Designing a minibinder for a phenylalanyl-tRNA synthetase beta chain domain

The target is a protein from Endopterygota that contains the core domain of the phenylalanyl-tRNA synthetase beta chain. Its binding site spans strands, helices and loops.

Target sequence: MPLPIKLFEIADVVLKDPETEVGARNERRICAVNCNRNAGFEIVHGLLDKIMSLLEVSWSRKKDSVGYYLKAANDPAYFPGRCAHVICHGTIVGKIGVLHPDVLGKFELSNPCSVLELNIQQFV

The starting binder has 63 residues and meets the site with two helices and adjoining loops: DDDDDDDGGRSEEERLRKRILEELTEALEEFLSEEFKNSRDSEEFRAIKALARFLAGGRYAIQ

This is the structural model for those sequences.
Amino acid sequence: MPLPIKLFEIADVVLKDPETEVGARNERRICAVNCNRNAGFEIVHGLLDKIMSLLEVSWSRKKDSVGYYLKAANDPAYFPGRCAHVICHGTIVGKIGVLHPDVLGKFELSNPCSVLELNIQQFV
Amino acid sequence: DDDDDDDGGRSEEERLRKRILEELTEALEEFLSEEFKNSRDSEEFRAIKALARFLAGGRYAIQ
């Protein structure tokens, strides 16, 4: 079986939004997955860094609203302690981390996966 | 490239947005592994694709 497997998917989703006239909004979201013998968090972090460089958003060492940074987060799909929100210009735009073995099992996967999820609506 | 009709920040903003979309698409396509580009028949490849689709949109479809 050839590894690594790296791929992405793009989706347009409809979400409830009571602040709009119709009560809904659209978001364009991406998910990139790296699957290999090790989780390879650095692979998906590298993709995040490249995307932010294209958007001219700098890594924020001060965790301020000028750039982007990571903040620990919880999501049942991710391994505990291996999930972070991506904060960009003070707003949560996505998640990055290593997937929980239960999720791998549900998809019948036997190799670790790291992922990057981003809501790119504000940039398009 | 664009019909730059512009005059305003809107025309410049539209060109910038289009450029960003093109560069983002290229970055995502460069992320793809050779397995994706050459063969899509493996069972594991299909499972990872289904996983990525679920995380991108499927788990948000009813909110």

All structures and binding changes here are computed predictions, unconfirmed by measurement. Each round changes binder residues in the current lead, initially the starting design, and is judged against that lead.

1. Problem: What does changing arginine 17 to leucine and phenylalanine 31 to leucine do to predicted binding? Solution: Nothing notable, so the lead stands. Both sit in the first helix, where Leu17 still touches target Val124. The binder shifts, and position 31 trades target Lys6, Leu7, Ala32, Val33 and Leu47 for Lys50, Ile51 and Leu54, which may compensate.

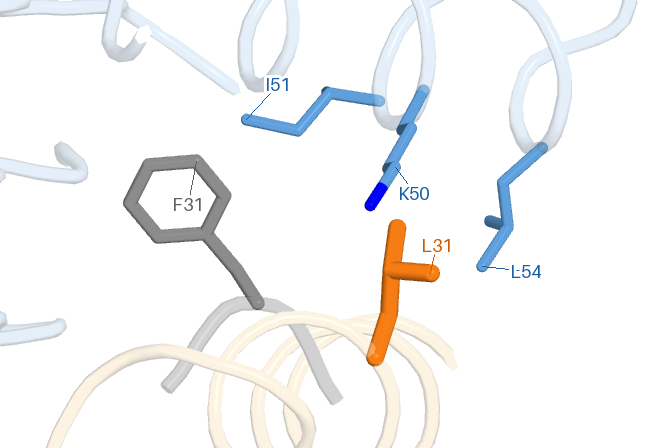
Phenylalanine 31 to leucine beside target Lys50, Ile51 and Leu54, with the old side chain gray, the new orange and the target blue. These views use one predicted model apiece and draw its polar contacts as dashes; some don't hold up in repeat predictions, and the text doesn't count them.

2. Problem: Does changing alanine 27 to tyrosine and arginine 59 to tryptophan improve predicted binding, or is it a liability? Solution: It is a major liability, leaving no reliable pose. Tyrosine may crowd target Lys50, where the small alanine rested. Tryptophan cannot reproduce the salt bridges from loop residue Arg59 to target Asp75 and Glu117.

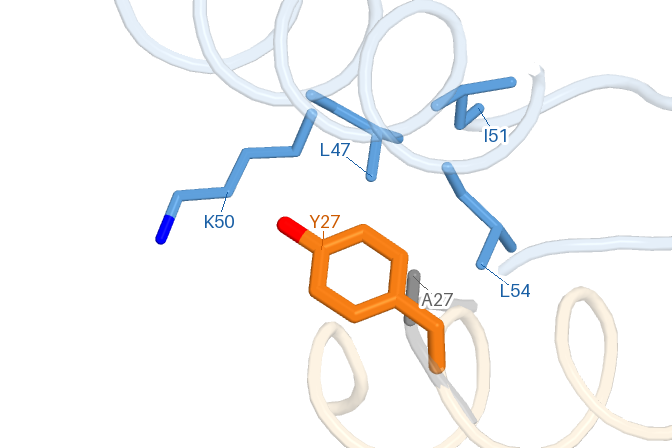
Alanine 27 to tyrosine near target Leu47, Lys50, Ile51 and Leu54.

3. Problem: Would changing arginine 17 to tyrosine and arginine 53 to proline likely compromise the binder's hold? Solution: Yes, severely, and the model cannot place the binder confidently. Arg17 touched target Val124, while Arg53 formed a salt bridge with target Glu9. Proline removes that charge and may distort the second helix.

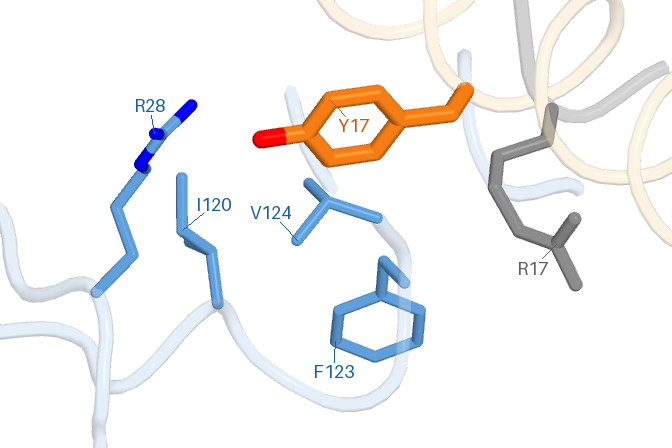
Arginine 17 to tyrosine, overlaid on the earlier pose, near target Arg28 and Val124.

4. Problem: Alanine 27 to leucine and alanine 56 to aspartate: keep or toss? Solution: Toss; predicted binding worsens. Leu27 adds target Ile51 and Leu54. Asp56, in the second helix, hydrogen-bonds to the backbone of target Ala11 and Ile30, which alanine only grazed. However, binder Glu30 loses its salt bridge to target Lys50, and placing aspartate against target Glu9 may cause repulsion.

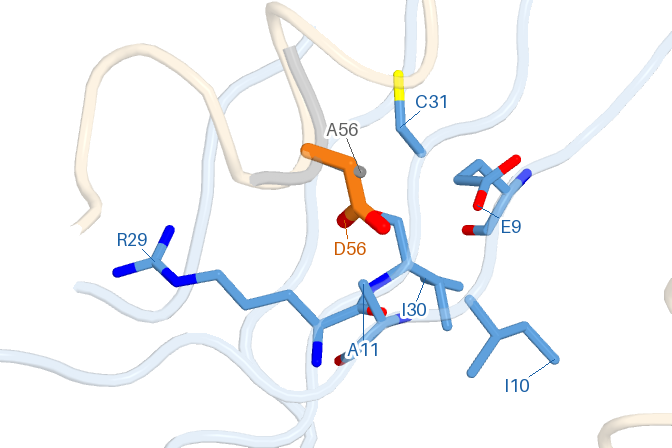
Alanine 56 to aspartate among target Glu9, Ala11, Arg29 and Ile30.

5. Problem: What does changing phenylalanine 45 to tyrosine and arginine 53 to tyrosine do? Solution: It weakens predicted binding. In the second helix, Tyr45 keeps the contact with target Leu7, but Tyr53 hardly reaches target Glu9. The lost salt bridge is a plausible cause, though the added hydroxyl at 45 could also matter.

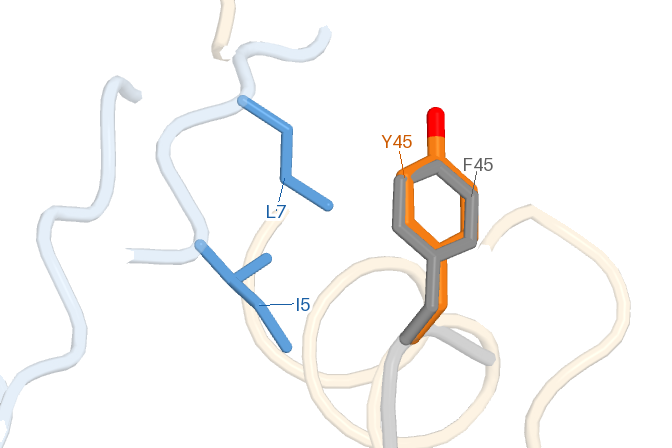
Phenylalanine 45 to tyrosine beside target Ile5 and Leu7.

6. Problem: Is changing leucine 28 to alanine and lysine 49 to threonine an improvement or a liability? Solution: A serious predicted liability, with no dependable pose. Leu28 nestled against target Phe8, Ile30 and Leu47, a hydrophobic patch that alanine is probably too small to fill. Threonine also forfeits Lys49's salt bridge to target Glu9.

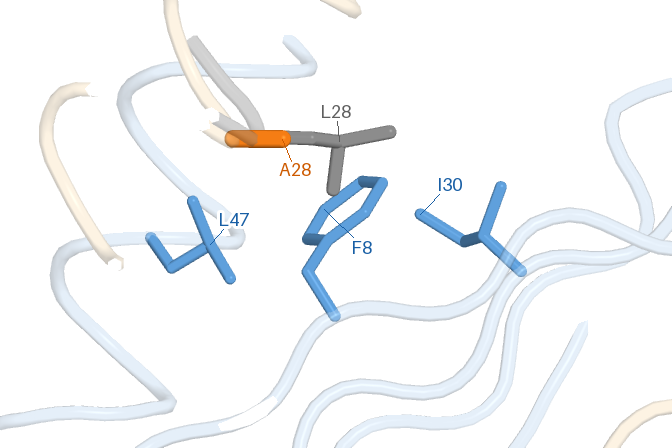
Leucine 28 to alanine near target Phe8, Ile30 and Leu47.

7. Problem: Would changing leucine 24 to lysine and leucine 32 to phenylalanine likely loosen the hold? Solution: Yes, greatly, in the model. The binder shifts, and Lys24 lacks leucine's contacts with target Ile51 and Ile120, perhaps because charge suits that nonpolar surface poorly. Position 32 keeps target Phe8 but leaves Leu7 for Ile30, Ala32, Leu47 and Ile51.

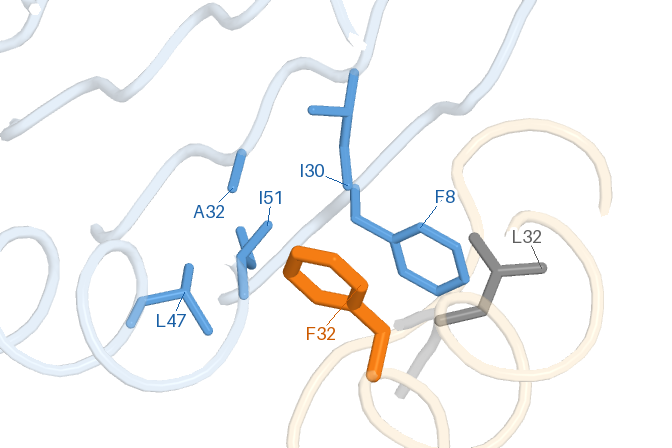
Leucine 32 to phenylalanine among target Phe8, Ile30, Leu47 and Ile51.

8. Problem: Alanine 47 to arginine and glycine 58 to glutamate: keep or toss? Solution: Keep; predicted binding improves, and both enter the current lead. In the second helix, Ala47 touched only target Leu109. Arginine retains that contact and reaches target Glu108, adding a salt bridge and a hydrogen bond to its backbone. Loop position 58 has no lasting contact either way, but its contribution is not tested separately.

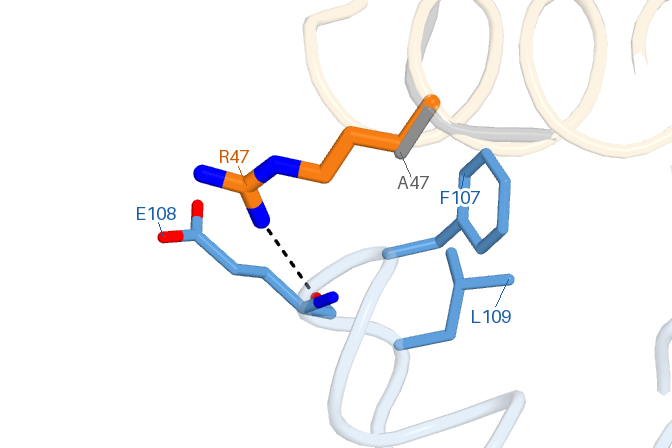
Alanine 47 to arginine beside target Phe107, Glu108 and Leu109.

9. Problem: What does changing serine 39 to alanine and arginine 53 to histidine do? Solution: It sharply weakens predicted binding. Ala39, in the loop between the helices, settles against target Pro2, which serine only brushed. His53, shorter than arginine and mostly uncharged, loses the salt bridge to target Glu9. Binder Ala56 also loses a backbone hydrogen bond to target Arg29.

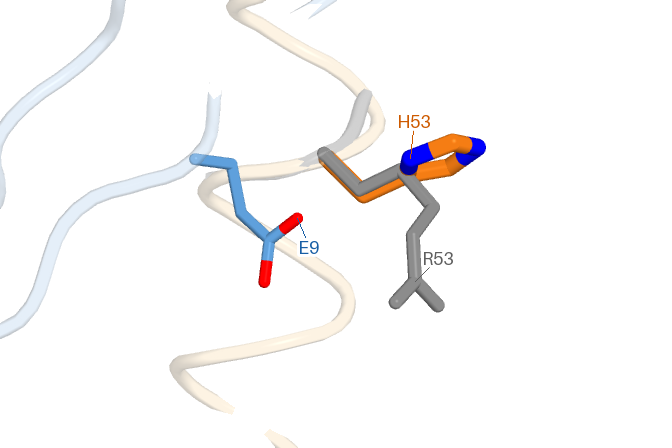
Arginine 53 to histidine near target Glu9.

10. Problem: Does changing phenylalanine 54 to tyrosine and arginine 59 to isoleucine help or hurt? Solution: It hurts predicted binding badly. Tyr54, in the second helix, still meets target Phe107. Ile59 loses the salt bridge to target Asp75 and finds no stable partner, while binder Tyr60 leaves target Arg29. Together with round 2, this suggests that arginine anchors this loop.

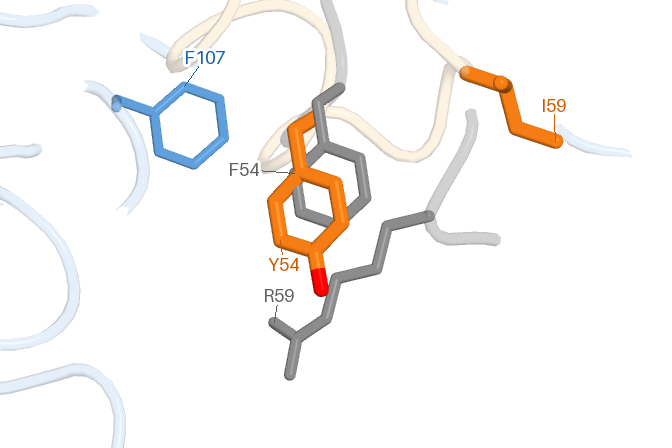
Arginine 59 to isoleucine and phenylalanine 54 to tyrosine, with target Phe107.

11. Problem: Would changing leucine 21 to methionine and glutamate 35 to serine likely compromise the hold? Solution: Unlikely; it is predicted to tighten, and both join the current lead. Flexible Met21, in the first helix, keeps target Val124 and adds Arg28. Where Glu35 only skimmed target Pro4, Ser35 hydrogen-bonds to the backbone of target Lys6, and binder Glu34 gains a salt bridge to that lysine. Either change may be responsible.

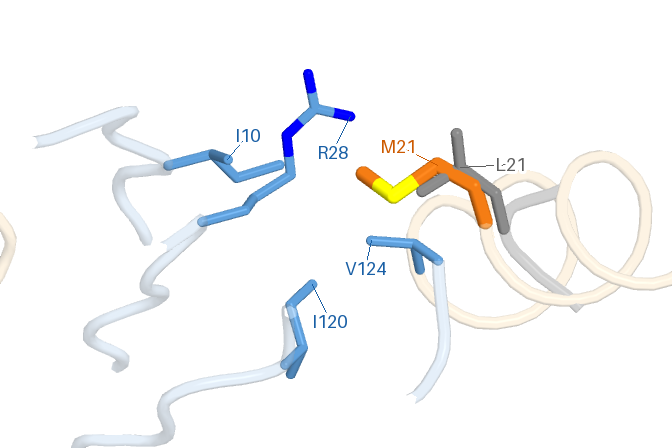
Leucine 21 to methionine near target Arg28 and Val124.

12. Problem: Serine 39 to tyrosine and glutamate 44 to serine: keep or toss? Solution: Toss; predicted binding falls steeply. Tyr39 leans on target Pro2, and Ser44, like the glutamate, touches target Met1. However, binder Phe36 loses target Pro2 and Leu3, and Glu34's salt bridge to target Lys6 breaks, suggesting a disturbed connecting loop.

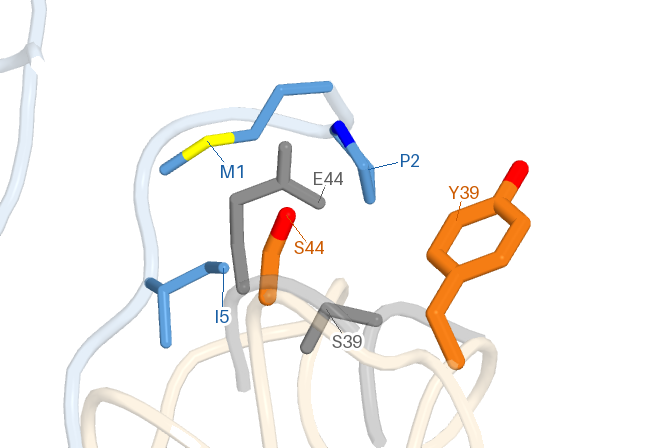
Glutamate 44 to serine and serine 39 to tyrosine near target Met1, Pro2 and Ile5.

13. Problem: What does changing arginine 17 to tyrosine and arginine 53 to glycine do? Solution: It greatly weakens predicted binding. Tyr17 still touches target Val124 but swaps a hydrogen bond with that residue's backbone for one with target Arg28. Gly53 gives up nearly all contact with target Glu9 and may loosen the helix.

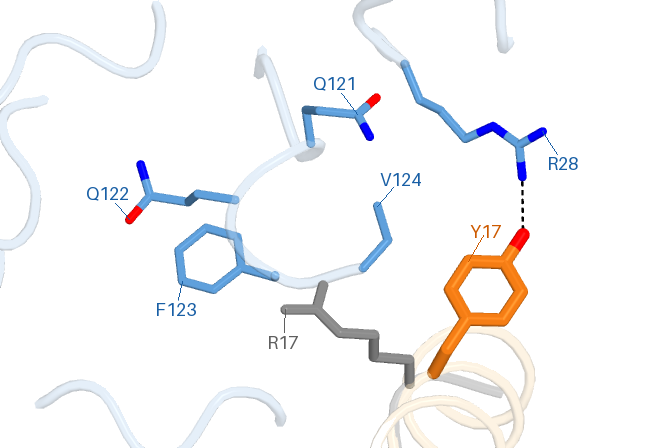
Arginine 17 to tyrosine near target Arg28, Phe123 and Val124.

14. Problem: Is changing phenylalanine 31 to glutamate and alanine 56 to tryptophan an improvement or a liability? Solution: A large predicted liability. The binder shifts, and Glu31 leaves phenylalanine's largely hydrophobic niche for target Lys50 and Leu54. Trp56 presses against target Glu9, Val13 and Cys31. Leucine at 31 accompanied a similar move without penalty, so the new charge or the bulk at 56 may be at fault.

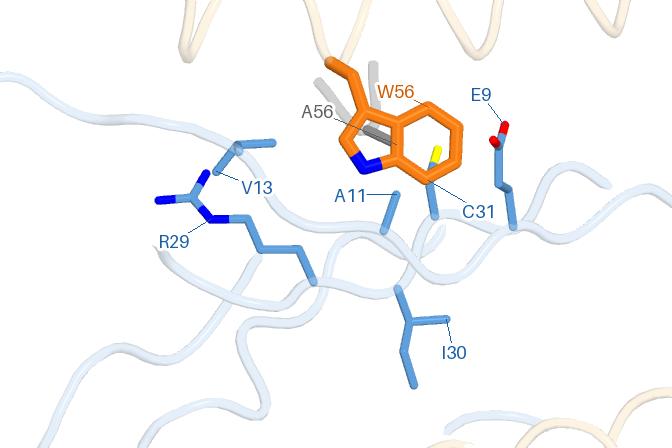
Alanine 56 to tryptophan among target Glu9, Val13 and Cys31.

15. Problem: Would changing glutamate 23 to methionine and leucine 28 to threonine likely compromise the hold? Solution: Yes, a large loss is predicted. Met23, in the first helix, keeps target Leu54 and adds Leu55. Thr28 retains target Phe8 but loses Ile10 and Ile30. As in round 6, a smaller side chain probably underfills this patch.

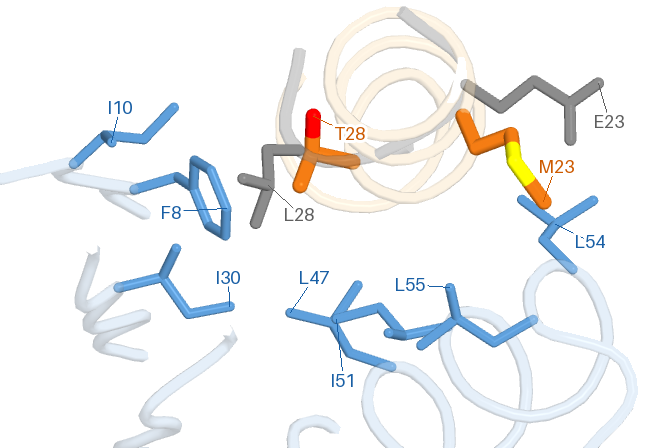
Leucine 28 to threonine and glutamate 23 to methionine near target Phe8, Ile30 and Leu54.

16. Problem: Glutamate 30 to arginine and glutamate 34 to arginine: keep or toss? Solution: Toss; predicted binding worsens. These first-helix glutamates formed salt bridges with target Lys50 and Lys6, respectively. Neither arginine holds a contact, as expected for like charges, and binder Ser35 loses its hydrogen bond.

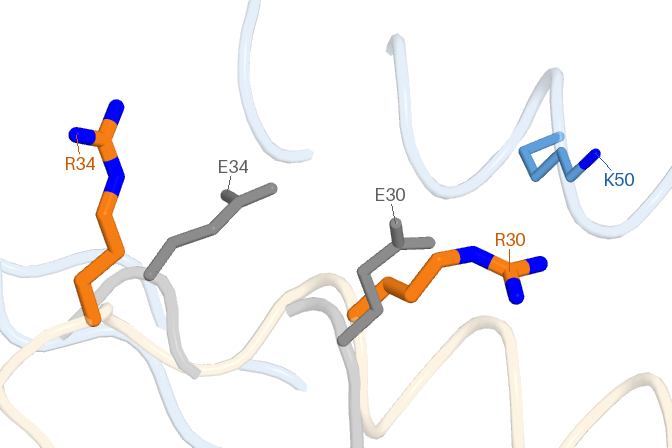
Glutamate 34 to arginine and glutamate 30 to arginine, with target Lys50.

17. Problem: What does changing phenylalanine 36 to tyrosine and phenylalanine 45 to arginine do? Solution: It weakens predicted binding drastically, and no trustworthy pose emerges. Loop residue Phe36 lay against target Pro2, Leu3 and Pro4, and Phe45 covered target Ile5 and Leu7. Added polarity, especially arginine's charge, probably suits these nonpolar partners poorly.

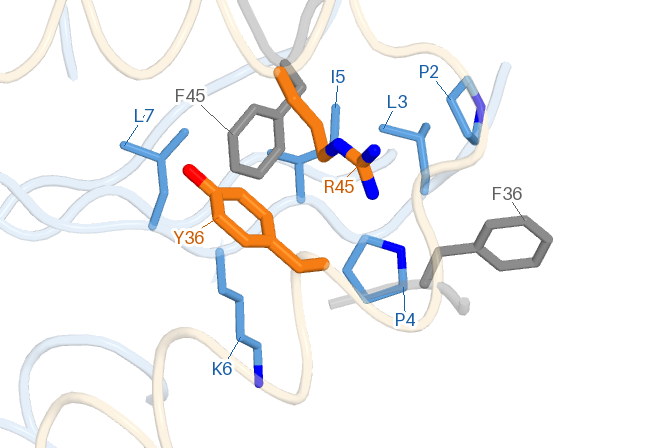
Phenylalanine 36 to tyrosine and phenylalanine 45 to arginine, overlaid on the earlier pose, near target Pro2, Leu3, Ile5 and Leu7.

The best design comes from round 11 and carries Met21, Ser35, Arg47 and Glu58. It is predicted to bind far better than the start, with a confidently modelled interface.

Final sequence: DDDDDDDGGRSEEERLRKRIMEELTEALEEFLSESFKNSRDSEEFRRIKALARFLAGERYAIQ

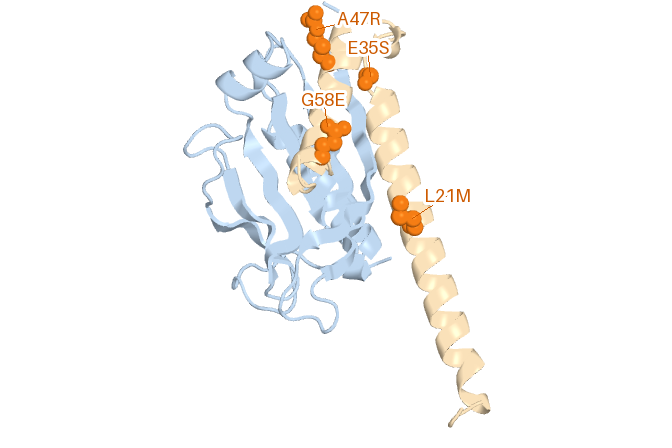
The final complex, with the target pale blue, the binder pale orange and side chains that differ from the start as orange spheres.

Because changes come in pairs, lessons about single positions are inferences. The predictions favor substantial hydrophobic side chains at binder positions 24, 28, 31, 32, 36 and 45, covering target residues such as Leu7, Phe8, Ile30 and Ile51. Binder Ile48, Leu51 and Leu55 extend that surface but are untested.

Around this core, they favor complementary charges: binder Arg47 at target Glu108, Lys49 and Arg53 near Glu9, Arg59 at Asp75 and Glu117, and binder Glu30 and Glu34 facing target Lys50 and Lys6. They also favor binder Met21 together with Ser35. They count against shrinking Leu28, putting charge on the hydrophobic face, enlarging Ala27 or Ala56, replacing Arg53 or Arg59, and reversing the charges that face the target's lysines.